The target is UPF0150 protein jhp_0960 from Helicobacter pylori, and the binder is a nanobody. The site spans target strands, their adjoining loops and a helical surface, mixing exposed hydrophobic side chains with charged and polar ones.

Target sequence: MLINAVIEKDENGYFAFVPFLKGCVSQGKSYEEALRNIKEAIELYLGDLEADELAFLSKKNSVIAPIEIAFA

Starting nanobody sequence: QLQLVESGGGLVQPGGSLRLSCEASGFDSYSSINYWYRQAPGKQRELVAFIYSETRTDYADSVKGRFTISRDNAKNTVYLQMNSLRPEDTAIYYCAKRVFPDGKRDDYWGKGTPVTVSS

Co-folded model of the target and the binder:
């Protein structure tokens, strides 16, 4: 199962979150640390789900599409 | 000693308001993720809200628009403002704090503060 996480740099390091898993968030001082920590957070989150919730997530079909827009 | 202490719970009528506080002591100035959870009798513990920064917060759908999480770093305190309370909000409310002192997750929990919403 593949789950998409977002990792964003800020003044404290890197904040990591999973858009459709509320509260599945993590942090790291480096990209690699944040990536490791969000993987653990995902594993913990999925371990707390009921079987039908997990089956629903495994059926999701999603894509990441970069969208360019102009600002005024 | 690393400690989280909740306060502000109590008995309130439906439609009322309460403000919960979670005071942290003994923590260094780590980046942290702060949570409020609740557990009603006979139910699983559920997420209520989290805060990582003033622009990084989120809420359970059942409380969105009624509850607000915030924090005061000078006081090492996280708040949960609960408005328009309903009987189904009755639970023990727990705060939690996730820190990464050596790059590895470390979680701390408070003992809980009871909230009863009843006529």

All structures and binding outcomes here are computational predictions, not measurements. Residues are numbered sequentially along each chain, not by an antibody convention, and every mutation is in the binder.

At the start, the binder's CDR1 rests I33 against target V25 and S26, while its Y35 hydrogen bonds to the backbone of target G23. In CDR2, F50 covers target G23 and V25. Binder Y52 and R56 both lie against target F15, the first hydrogen bonding to target D10 and the second forming a salt bridge with target E8. Binder L47, Y59 and D61 gather around target K22. CDR3 reaches the helix, placing F100 against target S26, Q27 and N37, and R105 against target E40 and L44. Each variant is compared with the parent sequence, meaning the best design so far.

Y35Q+R56W+D58W+G103T is predicted to destabilize the complex severely. In the parent sequence, binder Y35 bonds to target G23 and binder R56 pairs with target E8. Tryptophan cannot replace that charge, and two large indole rings may crowd CDR2. The variant cannot be placed reliably on the target, so these explanations rest on the old contacts alone.

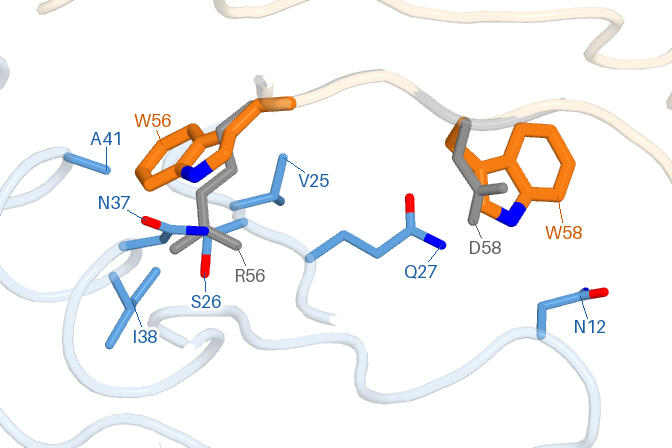
R56W and D58W near target V25, Q27 and N37, with old side chains in gray, new ones in orange and target residues in blue. Here and below, any dashes link polar atoms that lie close in one sampled model; the text follows the consensus of the predictions, so the two can differ.

Y35I+Y52D+F100A ranks far lower, with no dependable binding geometry. Each CDR loses an aromatic ring that lay against the target. Aspartate at binder position 52 also puts a negative charge where tyrosine bonded to target D10, so repulsion may compound the lost packing.

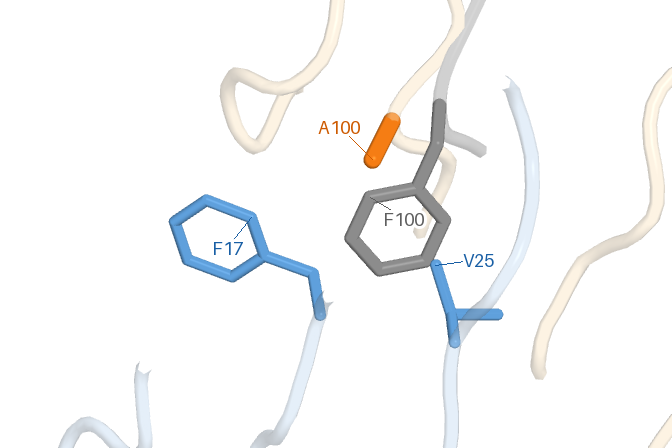
F100A, shown with target F17 and V25.

With R56H+R98V+F100Y, computed binding goes up, and this variant becomes the parent sequence. Binder H56 stays against target F15 and exchanges the salt bridge to target E8 for a hydrogen bond. In CDR3, Y100 keeps the packing against target Q27 and N37, while V98 replaces an arginine that only grazed target V25 and A41. Removing a charge near those nonpolar residues may help, although no mutation is tested alone. The gain comes even though binder R105 loses its salt bridge and binder G103 its backbone hydrogen bond.

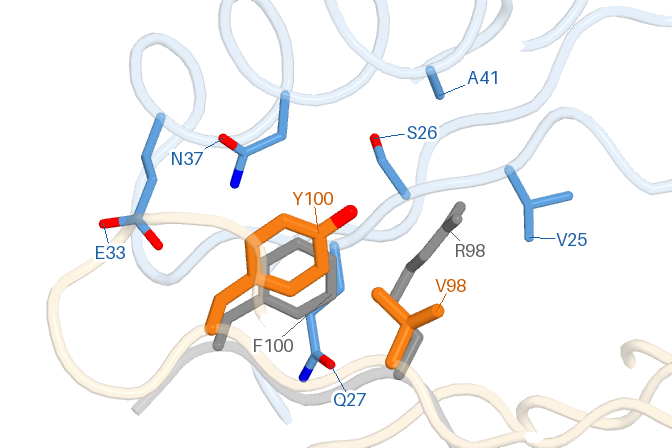
F100Y and R98V with target V25, Q27, N37 and A41.

Y30Q+S31Y+Y52F+D58E is computed to be highly unfavorable. Binder Y31 gains contact with target N12 and a backbone hydrogen bond to target Q27. Binder F52 still covers target F15 but lacks the hydroxyl that bonded to target D10, and binder Y59 loses its backbone bond to target K22. The polar contacts lost in CDR2 plausibly outweigh the additions in CDR1.

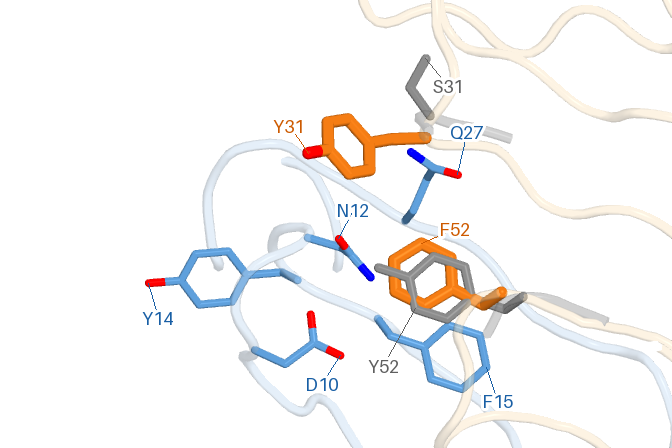
Y52F and S31Y with target D10, N12, F15 and Q27.

S31N+N34D+D107A ranks about level with the parent sequence, which is retained. Where binder S31 only brushed target Q27, the longer N31 hydrogen bonds to the backbone of target N12 and, through its own backbone, to target Q27. Binder D58 gains a salt bridge with target K22, but binder Y35 loses its bond to target G23, so the changes may cancel.

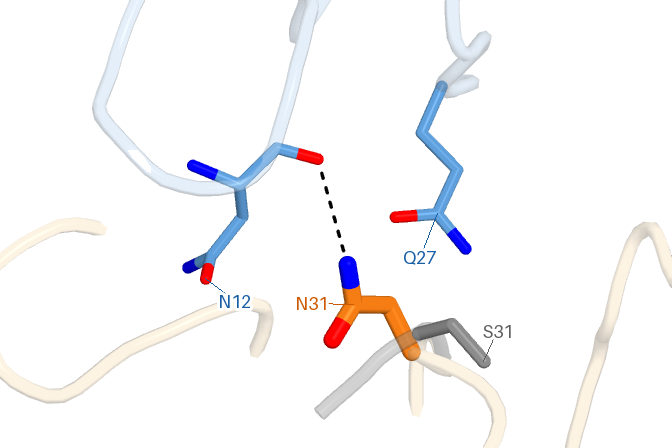
S31N beside target N12 and Q27.

For S32A+D106Y+D107A, computed binding goes down slightly. None of these CDR1 and CDR3 positions holds a steady contact before or after, suggesting an indirect effect. Binder S31 and P101 gain hydrogen bonds to target N12 and K29, respectively, while binder Y35 loses its bond to target G23 and framework L47 comes away from target K22.

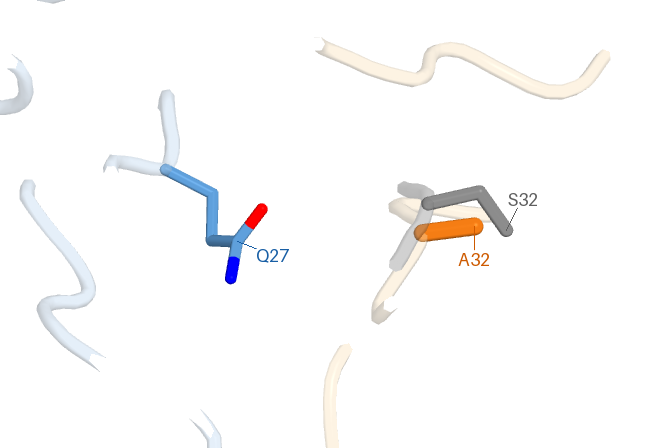
S32A, shown with target Q27.

S29F+Y30S+S31N+N34D leaves computed binding essentially unchanged and is not carried forward. Of these CDR1 residues only N31 engages the target, hydrogen bonding to its N12. Elsewhere, binder Q44 bonds to the backbone of target D48, and binder D58 pairs with target K22. Added polar contacts need not improve a design, perhaps because their partners must first shed water.

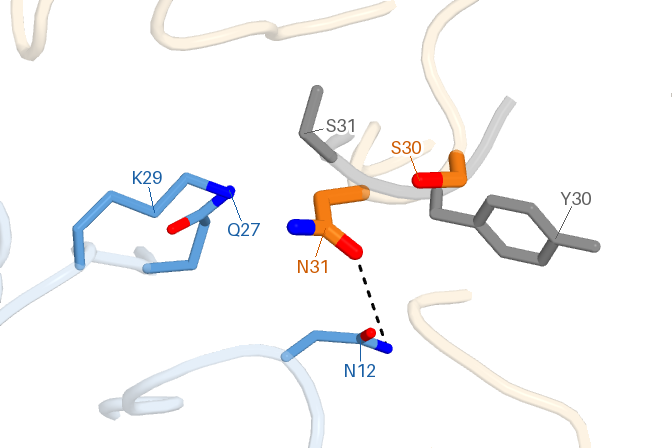
S31N and Y30S with target N12, Q27 and K29.

Y52M+H56L+Y59Q+P101Y is predicted to weaken binding greatly, and the nanobody's placement becomes uncertain. Methionine and leucine are hydrophobic enough to suit target F15, but neither side chain can donate the hydrogen bonds that binder Y52 and H56 made to target D10 and E8. This patch seems to need polar groups as well as packing.

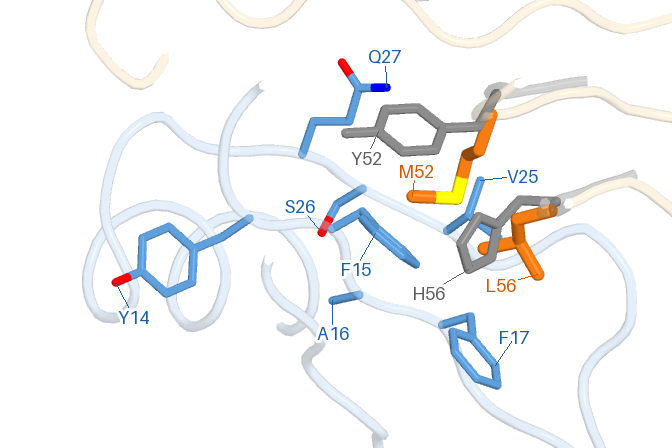
Y52M and H56L with target F15, F17 and V25.

Computed binding falls sharply with S32N+H56T+Y59D+Y100N. Smaller side chains replace the binder rings that lay against target F15 and against target Q27 and N37, probably thinning two parts of the interface at once. Binder Y59 bonded to target K22 through its backbone, so its replacement is harder to interpret, particularly as no trustworthy structure emerges.

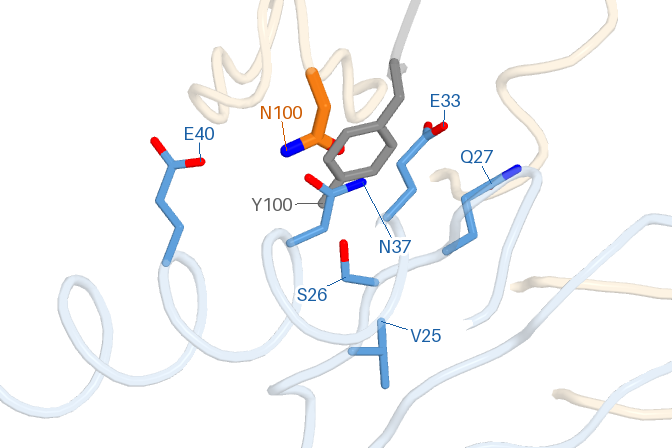
Y100N with target S26, Q27 and N37.

Y100N+P101W+R105H ranks lower than the parent sequence. In CDR3, N100 hydrogen bonds to target S26 and the backbone of target Q27, while W101 only skims the helix. Binder H105 also bonds to target S26 and lies along target E40, A41 and L44. These plentiful contacts do not explain the decline, though they may be poor compensation for the tyrosine ring.

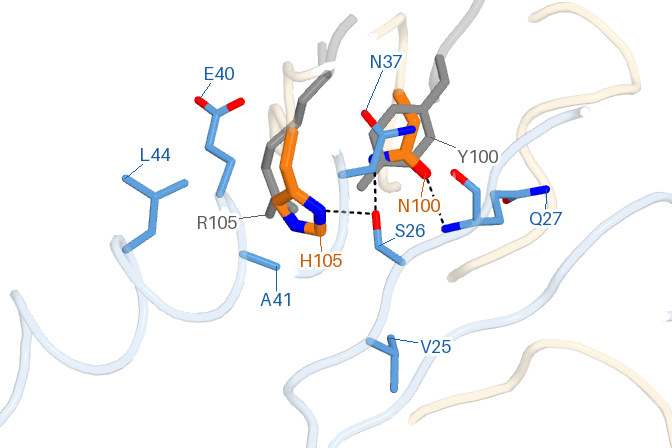
R105H and Y100N with target S26, Q27, E40 and L44.

F50W+Y52N+H56E+Y100T is computed to be strongly unfavorable. No reliable arrangement is found, but the old contacts suggest reasons. Glutamate at binder position 56 would face the like charge of target E8, and positions 52 and 100 lose their rings. Tryptophan may also be too large where binder F50 fitted over target G23 and V25.

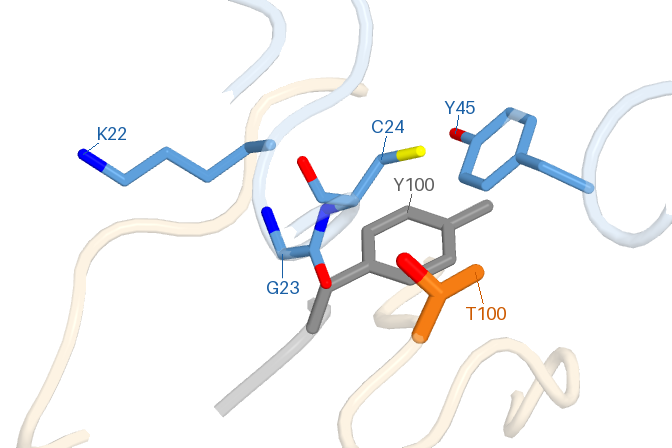
Y100T, shown with target K22, G23, C24 and Y45.

S31N+S32A+K104T+D107A is computed to be roughly neutral, so the parent sequence stays. Binder N31 hydrogen bonds to target Q27 and the backbone of target N12, while the other mutated residues make no lasting contact. The bond from binder Y35 to target G23 again disappears, possibly offsetting the new ones.

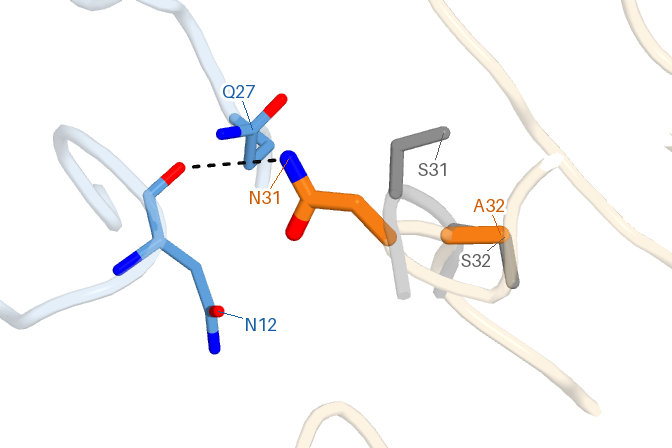
S31N and S32A beside target N12 and Q27.

I33W+Y52V+Y100E ranks far below the parent sequence and has no well-defined placement. Binder I33 sat against target V25 and S26, where tryptophan may not fit. Valine at binder position 52 offers neither a ring for target F15 nor a hydroxyl for target D10, and glutamate at 100 would bring negative charge toward a helix carrying target E33 and E40.

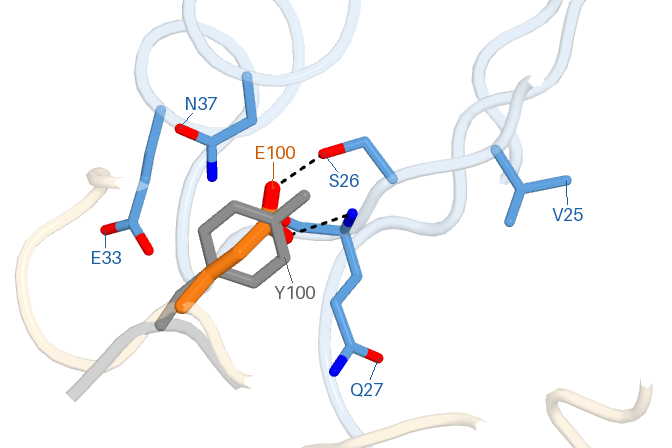
Y100E with target Q27, E33 and N37.

Y35N+Y52F+H56K is predicted to destabilize the complex greatly. Its new contacts cannot be assigned with confidence. Lysine could in principle pair with target E8, as the starting arginine did, so positive charge alone is an unlikely cause. Binder F52, however, cannot hydrogen bond to target D10, and binder N35 may be too short to reach target G23.

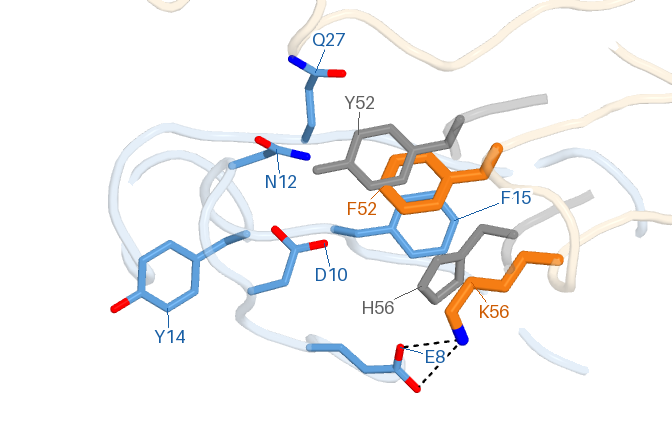
Y52F and H56K with target E8, D10 and F15.

D28T+S29F+S31N+D106Y is predicted to strengthen binding and becomes the parent sequence. Binder N31 rests against target N12 and Q27 and bonds to the backbone of the former, this time with the bond from binder Y35 preserved. The other mutated residues have no steady contacts. Since S31N also appeared in neutral variants, it cannot take sole credit. Removing two aspartates may ease the approach to a site rich in acidic residues.

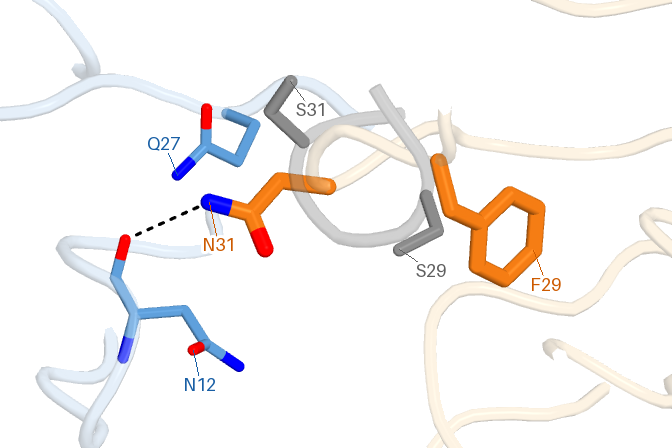
S31N and S29F with target N12 and Q27.

Y30T+T57L+V99I+D107A ranks slightly higher and is carried forward as the parent sequence. The mutations span all three CDRs, yet none of the residues steadily touches the target before or after. Binder H56, next to the new L57, now reaches target F17 as well as F15. A small loop adjustment could account for the gain.

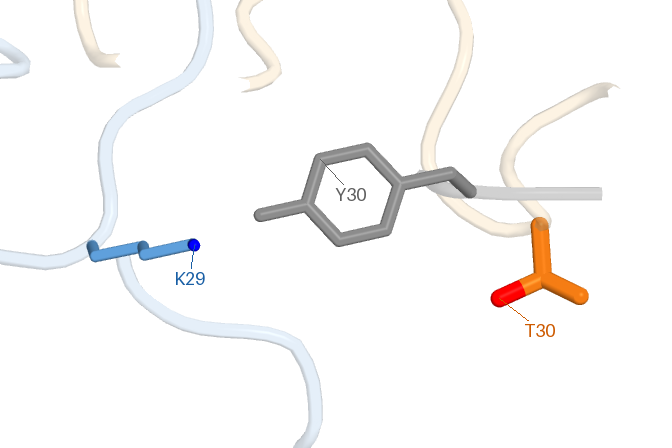
Y30T, shown with target K29.

With T30S+N31S+H56Y+L57T, computed binding goes down. Binder Y56 keeps the packing against target F15 and F17 but loses the hydrogen bond to target E8, perhaps because the longer tyrosine misplaces its donor. Binder Y52 also slips off target Q27. New hydrogen bonds from binder S31 to target Q27 and from binder G103 to target N37 apparently do not compensate.

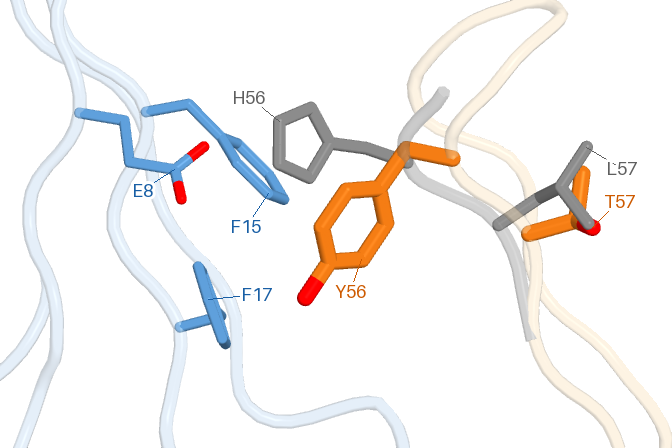
H56Y and L57T with target E8, F15 and F17.

The best design is therefore the parent sequence that accumulates R56H+R98V+F100Y, D28T+S29F+S31N+D106Y and Y30T+T57L+V99I+D107A. It ranks far higher than the starting nanobody, and its interface is predicted with moderate confidence.

Final nanobody sequence: QLQLVESGGGLVQPGGSLRLSCEASGFTFTNSINYWYRQAPGKQRELVAFIYSETHLDYADSVKGRFTISRDNAKNTVYLQMNSLRPEDTAIYYCAKVIYPDGKRYAYWGKGTPVTVSS

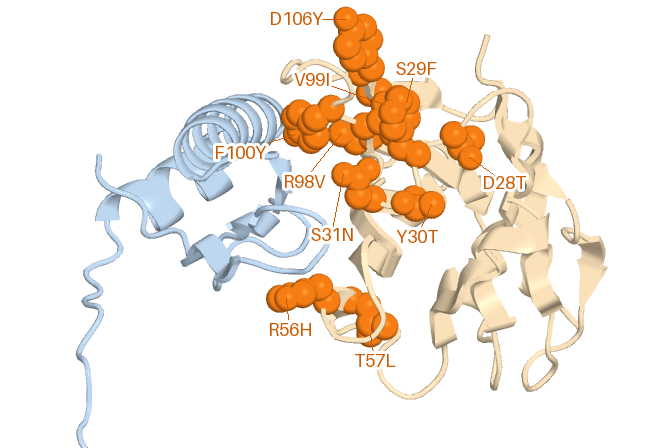
The final complex, with the target in pale blue, the binder in pale orange and side chains that differ from the start as orange spheres.

Against this target, the predictions favor rings that combine packing with a well-placed polar group, although the grouped mutations make each positional preference an inference. Binder position 52 suits tyrosine, which covers target F15 and bonds to target D10. Every variant that replaces it, even with phenylalanine, ranks far lower. Position 56 suits histidine, which bonds to target E8 while lying against target F15 and F17. Position 100 suits tyrosine or phenylalanine against target S26, Q27 and N37.

Around these, the favored designs keep binder I33, Y35 and F50 over the target stretch from G23 to S26, binder L47, Y59 and D61 around target K22, and binder R105 along target E40 and L44. Asparagine at binder position 31 fits beside target N12 and Q27 without guaranteeing a gain. Loop positions outside the interface appear the most open to change, including removal of acidic side chains. The predictions argue against replacing the central rings with small or aliphatic residues, introducing tryptophan at the interface, or placing negative charge near target E8, D10 or the acidic helix.